Client: The target is the RES domain-containing protein from Owenweeksia hongkongensis: MKLYRITHPNHAYDISGMGAKLYGGRWNSEGKAVVYTASTISLAMLETMTHTDVEWLRKPFSLNILSIPDHLHIQKLTEDKLTSDWRNFPYSPSTVEYGDNWIDNRLTAILQVPSAVNSFESNFLLNPLHPDFYQIKVEEVKEIKFDLRLVL

The starting nanobody, numbered sequentially like the target, is: QVQLQESGGGLVQAGGSLRLSCAASERLDDDWIVGWFRQAPGREREFLAQIAFADDRTYYAESVKDRTTISRDNAKNTVYLEMNNLNADDTGIYFCAAVDLESPDPENGNAYWGQGTQVTVSS

This is the structural model for those sequences.
């Protein structure tokens, strides 16, 4: 299975989870390392657009293509299990707490979550603390640019 | 919905062994992973072992892997933790937790937890 992560070129190949650890996110508190990926390249681009200033979107990014072995177990969290405020910004404590607990219990390496950006698609969280994490590799990195009509 | 009950705790002599049971209130199919954890007084809960029901894949915490075995009995709907060569550092409350890969319960984070069973290792 392939998963997709868009980074600044200086962070190509980086799946340490340090960005999420430093700043937190929808599914983690500051201090918790976790890797955010998208199910499709287009979703990864939309996710990047939601938290990147337009002036930076004019610059090239790195598309990291991750390879996930088929035998790795994927835990699924569906939208019908979430509180009504789960899409909020600032982030709902319920999704942050869920992600923190999932990171700490380390029963699975991969958590599939609904995307707040596109409810018909999923993001995938990867847990660096799980013993299966070492089997997840950045298989390829490509340059990616946003169409100028998207960043006006 | 799924309730987990740990049993088999109690007082154990140093150098001895424990065998804990985690009984589930419902049959757990191949979509489940069950793990064992422990919490010593004043410390954070620590992972010990897990088993995935789909393929019986097991993982152990490095600190205990040489003396610990996780297993299951489908007919009894029970997961076991065996640990040998106990010492005082093994004293604590032992918990089992289970996740359904297809339908995790968000009210309990992402796992169903048992209430725990006390293990006390005497010198």
């Amino acid at each position: 299975m392939k998963l997709y992560r868009i980074t600044h070129p200086n962070h190509a190949y980086d799946i340490s989870g340090m960005g999420a650890k430093l700043y937190g996110g929808r599914w983690n508190s500051e201090g918790k390392a976790v890797v955010y990926t998208a199910s499709t390249i287009s979703l990864a681009m939309l996710e990047t657009m939601t938290h990147t200033d337009v002036e930076w979107l004019r610059k090239p990014f790195s598309l990291n293509i991750l390879s996930i072995p088929d035998h790795l177990h994927i835990q699924k969290l569906t939208e019908d299990k979430l509180t009504s405020d789960w899409r909020n910004f600032p982030y709902s404590p319920s999704t942050v707490e869920y992600g923190d607990n999932w990171i700490d219990n380390r029963l699975t390496a991969i958590l599939q979550v609904p995307s707040a950006v596109n409810s018909f698609e999923s993001n995938f969280l990867l847990n660096p603390l799980h013993p299966d994490f070492y089997q997840i590799k950045v298989e390829e990195v490509k340059e990616i640019k946003f169409d100028l009509r998207l960043v006006l | 919905q799924v309730q987990l009950q740990e049993s088999g705790g109690g007082l154990v002599q140093a150098g001895g062994s424990l065998r804990l049971s985690c009984a589930a209130s419902e049959r757990l199919d191949d979509d489940w992973i069950v793990g064992w954890f422990r919490q010593a007084p004043g410390r954070e809960r620590e992972f010990l072992a897990q088993i995935a029901f789909a393929d019986d894949r097991t993982y152990y915490a490095e600190s205990v892997k040489d003396r610990t075995t996780i297993s299951r009995d489908n007919a009894k709907n029970t997961v076991y933790l065996e640990m040998n060569n106990l010492n005082a550092d093994d004293t604590g409350i032992y918990f089992c937790a289970a996740v359904d890969l297809e339908s995790p319960d968000p009210e309990n984070g992402n796992a169903y937890w048992g209430q725990g069973t006390q293990v006390t290792v005497s010198s």

Consultant: Every structure and binding effect here is computed rather than measured.

Client: What does p.Ala54Ser/p.Asp105Pro do to the binder?

Consultant: It is favored by the calculation and becomes the incumbent. In CDR2, Ser54 only grazes target His73, as alanine does. In CDR3, Pro105 gives up a faint contact with target Tyr98. Binder Pro106 leaves target Lys81 and Tyr98, while binder Asn110 gains a hydrogen bond to that tyrosine's backbone. Proline may reshape the loop, but neither substitution is isolated.

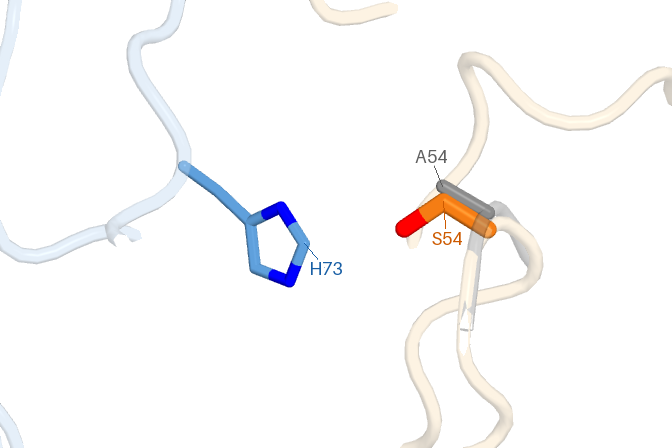
Substitution p.Ala54Ser beside target His73, with the old side chain gray, the new one orange and target residues blue. Only one of the repeated predictions is pictured each time, with dashes for its possible hydrogen bonds; the text follows the consensus of the predictions, so the two can differ.

Client: What about p.Asp31Asn/p.Thr58Ile/p.Pro106Thr?

Consultant: This mutant is superior by the score, so all three carry forward. Positions 31 and 58 make no lasting target contact before or after. Thr106 rests against target Lys81, which the incumbent's proline misses. Target His73 also gains a hydrogen bond from binder Asp55 and contact with binder Arg57.

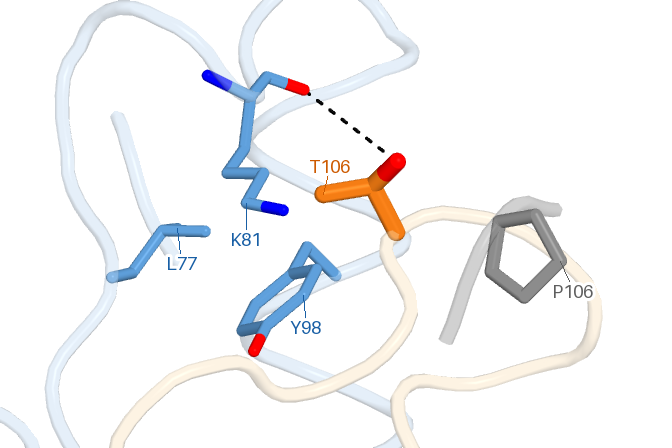
Substitution p.Pro106Thr with target Leu77, Lys81 and Tyr98, the old binder overlaid on the new pose.

Client: And p.Gln50Tyr/p.Leu101Tyr/p.Ser103Asn?

Consultant: The calculation strongly disfavors it, and the incumbent stays. No reliable complex emerges. In the incumbent, Gln50 hydrogen-bonds to target His130 and the Leu107 backbone, Leu101 lies against target His73 and Gln75, and Ser103 hydrogen-bonds to target Lys81. The tyrosines may be too bulky.

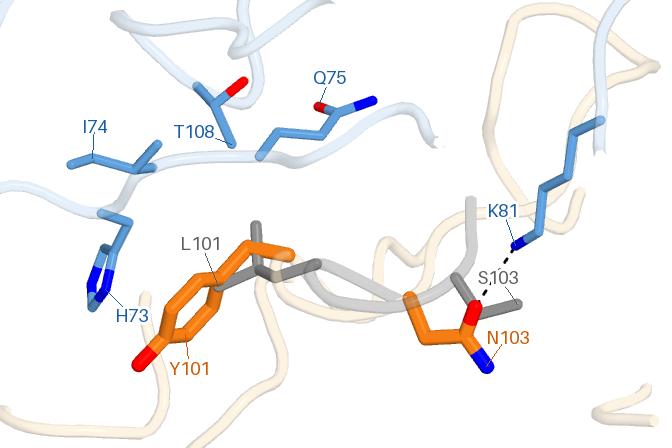
Substitutions p.Leu101Tyr/p.Ser103Asn with target His73, Gln75 and Lys81.

Client: How does p.Ile33Val/p.Val99Met fare?

Consultant: It is predicted to be very damaging, and its placement is uncertain. Ile33 in CDR1 normally meets target His73, and Val99 in CDR3 meets target Gln75 and Leu107. Shortening one hydrophobic side chain while lengthening the other plausibly spoils the fit.

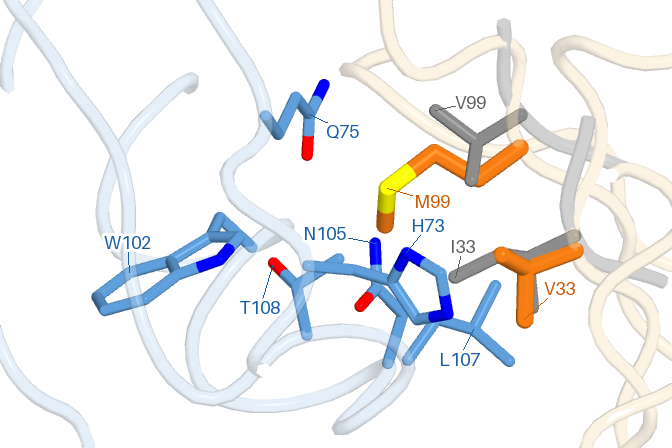
Substitutions p.Ile33Val/p.Val99Met with target His73, Gln75 and Leu107.

Client: What happens with p.Asp55Leu/p.Ala97Phe?

Consultant: That mutant is far inferior by the score, with no dependable structure. Leucine cannot reproduce Asp55's side-chain hydrogen bond to target His73, and phenylalanine may crowd target Leu107, which Ala97 just brushes.

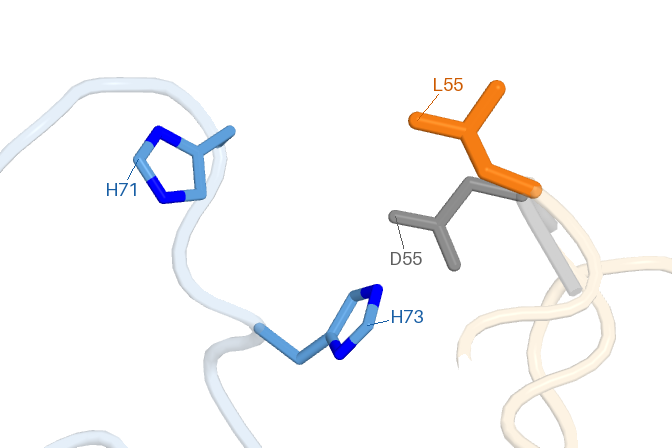
Substitution p.Asp55Leu near target His71 and His73, overlaid on the incumbent's pose.

Client: And p.Arg57Lys/p.Asn108Gly?

Consultant: The pair is predicted to be advantageous and joins the incumbent. Arg57 lies against target His71 and His73, whereas Lys57 holds no steady contact, and neither residue at 108 does. Binder Pro104 now settles against target Leu77, Lys81 and Tyr98. Glycine's flexibility might let CDR3 adjust, though contacts at the substituted positions do not explain the gain.

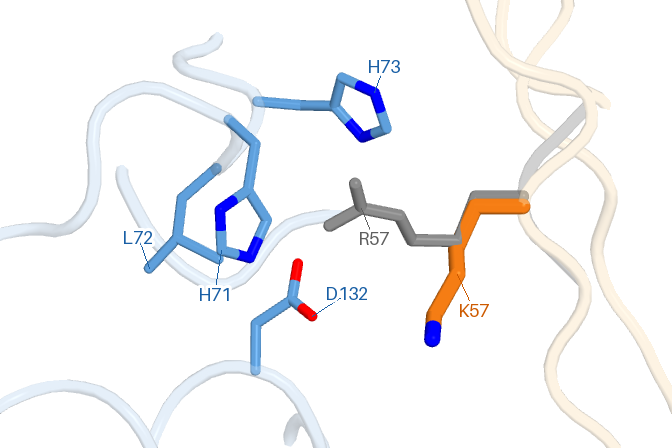
Substitution p.Arg57Lys with target His71, His73 and Asp132.

Client: What of p.Ile33Val/p.Ala52Thr/p.Glu102Gln?

Consultant: It is heavily disfavored by the calculation and is dropped. Thr52 meets target His73 more fully than alanine, but Val33 loses that ring. Neutral Gln102 forfeits the salt bridge to target Lys76, and binder Gln50 loses its hydrogen bond to target His130. These losses probably outweigh the added packing.

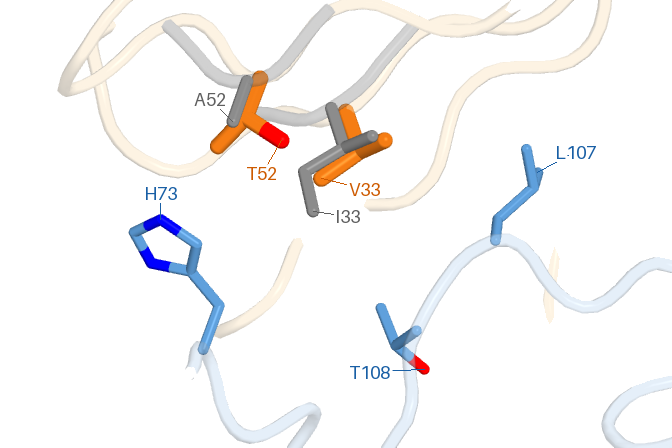
Substitutions p.Ile33Val/p.Ala52Thr with target His73, Leu107 and Thr108.

Client: How about p.Leu101Ala/p.Ser103Asn/p.Thr106Leu?

Consultant: By the score, it is greatly inferior. Where contacts are faint in the incumbent, Asn103 hydrogen-bonds to target Lys81 and Leu106 covers target Lys81 and Tyr98. Ala101 keeps the backbone hydrogen bond with target Lys76 but loses leucine's packing against target His73 and Gln75, which may matter more.

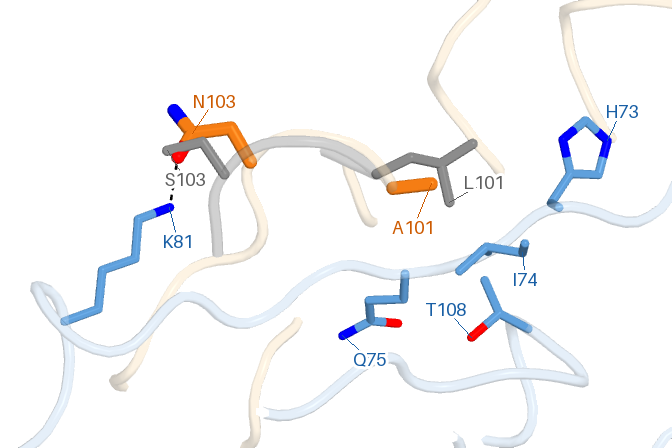
Substitutions p.Leu101Ala/p.Ser103Asn with target His73, Gln75 and Lys81.

Client: And p.Gly35Ala/p.Lys57Ser/p.Leu101Ile?

Consultant: This is predicted to be highly damaging. Position 35 still skims target Leu107. The binder shifts, and although Ser57 gains a hydrogen bond to target His73, binder Ser54 and Asp55 lose theirs. Ile101 retains the backbone bond without leucine's packing, suggesting that shape matters beyond hydrophobicity.

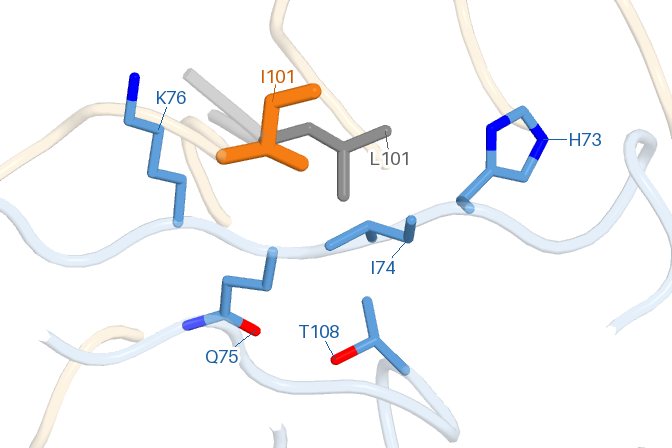
Substitution p.Leu101Ile with target His73, Gln75 and Lys76.

Client: What does p.Ile33Ser/p.Asp55Pro give?

Consultant: A mutant sharply disfavored by the calculation, which cannot be placed with confidence. Both original residues engage target His73. Serine offers less nonpolar surface and proline lacks aspartate's hydrogen-bonding group, so both contacts probably suffer.

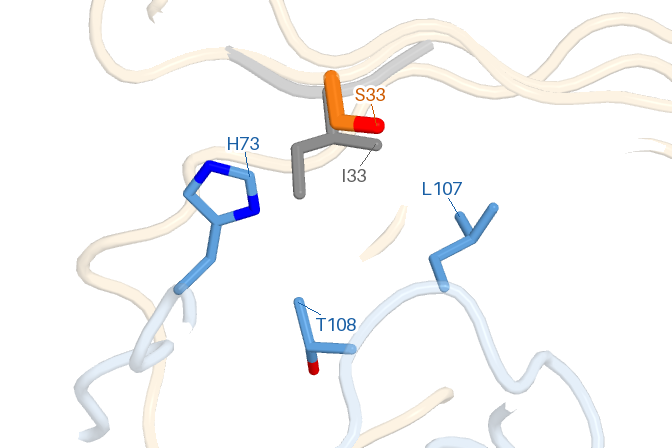
Substitution p.Ile33Ser near target His73 and Leu107, overlaid on the incumbent's pose.

Client: And p.Gln50Met/p.Tyr59Arg/p.Glu102Trp?

Consultant: It is far inferior by the score, and the binder moves. Met50 loses glutamine's hydrogen bonds, and Trp102 loses the salt bridge to target Lys76. Arg59 forms a salt bridge with target Asp132 but gives up tyrosine's contact with target His130. The new charge pair apparently cannot compensate.

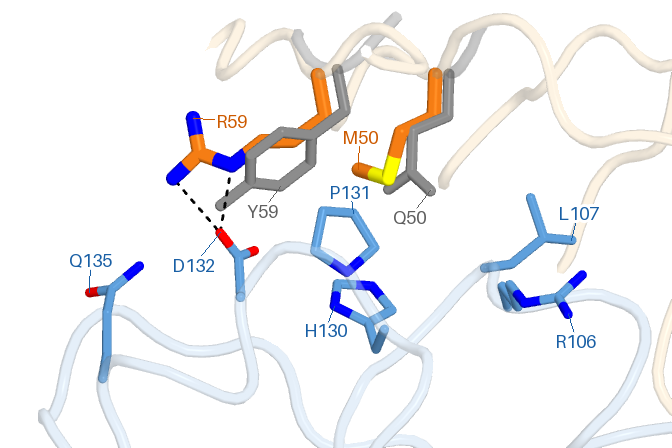
Substitutions p.Gln50Met/p.Tyr59Arg with target Leu107, His130 and Asp132.

Client: What about p.Leu101Asp/p.Asn110Ile?

Consultant: It is predicted to be severely damaging, with no trustworthy arrangement. Aspartate puts charge where leucine supplies packing. Asn110 sits against target Tyr98 and Trp102 and hydrogen-bonds to target Asn105, a bond isoleucine's side chain cannot make.

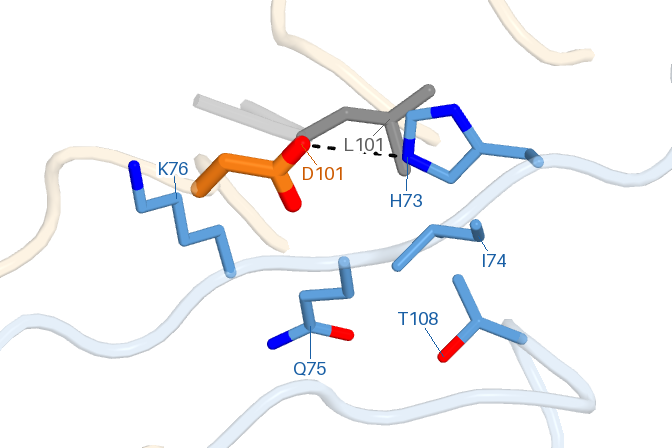
Substitution p.Leu101Asp with target His73, Gln75 and Lys76.

Client: And p.Leu101Phe/p.Ala111Glu?

Consultant: The calculation disfavors it by a wide margin and leaves its contacts unresolved. A rigid ring may not fit leucine's place, while glutamate adds bulk and charge where Ala111 scarcely reaches target Asn105.

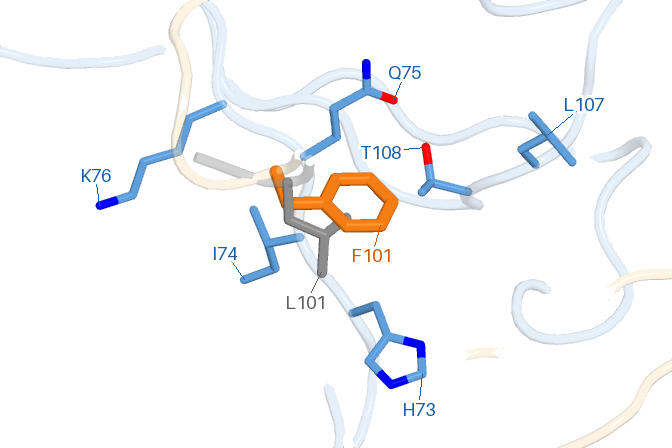
Substitution p.Leu101Phe near target His73 and Gln75, overlaid on the incumbent's pose.

Client: How does p.Ala52Ser/p.Leu101Gln compare?

Consultant: It is much inferior by the score, without a convincing complex. Both substitutions turn nonpolar side chains near target His73 polar, which might weaken packing around that ring.

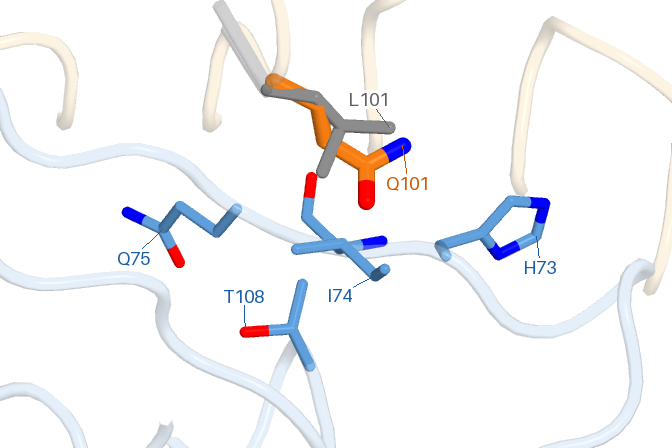
Substitution p.Leu101Gln near target His73 and Gln75, overlaid on the incumbent's pose.

Client: And p.Asp55Leu/p.Ser103Trp/p.Asn110Tyr?

Consultant: This combination is predicted to be very damaging, and its geometry is uncertain. Leucine removes a hydrogen-bond partner for target His73. The aromatics may crowd target Lys81, which Ser103 only grazes, and asparagine's site beside target Tyr98 and Trp102.

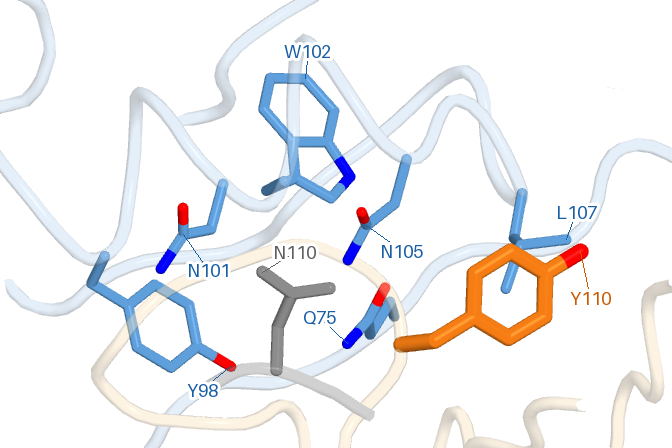
Substitution p.Asn110Tyr near target Tyr98, Trp102 and Asn105, overlaid on the incumbent's pose.

Client: Which design is best overall?

Consultant: The incumbent carrying p.Asp31Asn/p.Ala54Ser/p.Arg57Lys/p.Thr58Ile/p.Asp105Pro/p.Pro106Thr/p.Asn108Gly is far superior to the start by the score, with a confidently predicted interface: QVQLQESGGGLVQAGGSLRLSCAASERLDDNWIVGWFRQAPGREREFLAQIAFSDDKIYYAESVKDRTTISRDNAKNTVYLEMNNLNADDTGIYFCAAVDLESPPTEGGNAYWGQGTQVTVSS

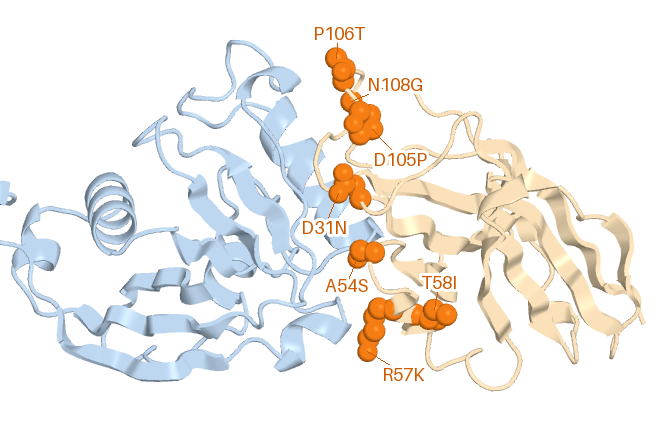
The final complex, with the target pale blue, the binder pale orange and side chains differing from the start as orange spheres.

Client: What does this target want from a binder?

Consultant: The predictions favor surrounding target His73 with the binder's aliphatic Ile33 and Leu101 and hydrogen-bonding Ser54 and Asp55. Target Lys76 takes a backbone bond from binder Leu101 and a salt bridge from acidic Glu102. Target Leu107 meets the binder's nonpolar Phe37 and Val99 and the amide of Gln50. Aromatic binder Phe47 covers target Arg106, and binder Tyr59 spans target His130 to Asp132. Against the target's helices, the favored binder residues are compact Pro104 and small, polar Asn110.

Substitutions come in groups, so individual blame remains an inference. Still, the predictions favor adjusting peripheral loop positions and argue against replacing binder Leu101, shrinking Ile33, adding bulk within the interface, or removing the polar contacts of Gln50, Asp55, Glu102 and Asn110.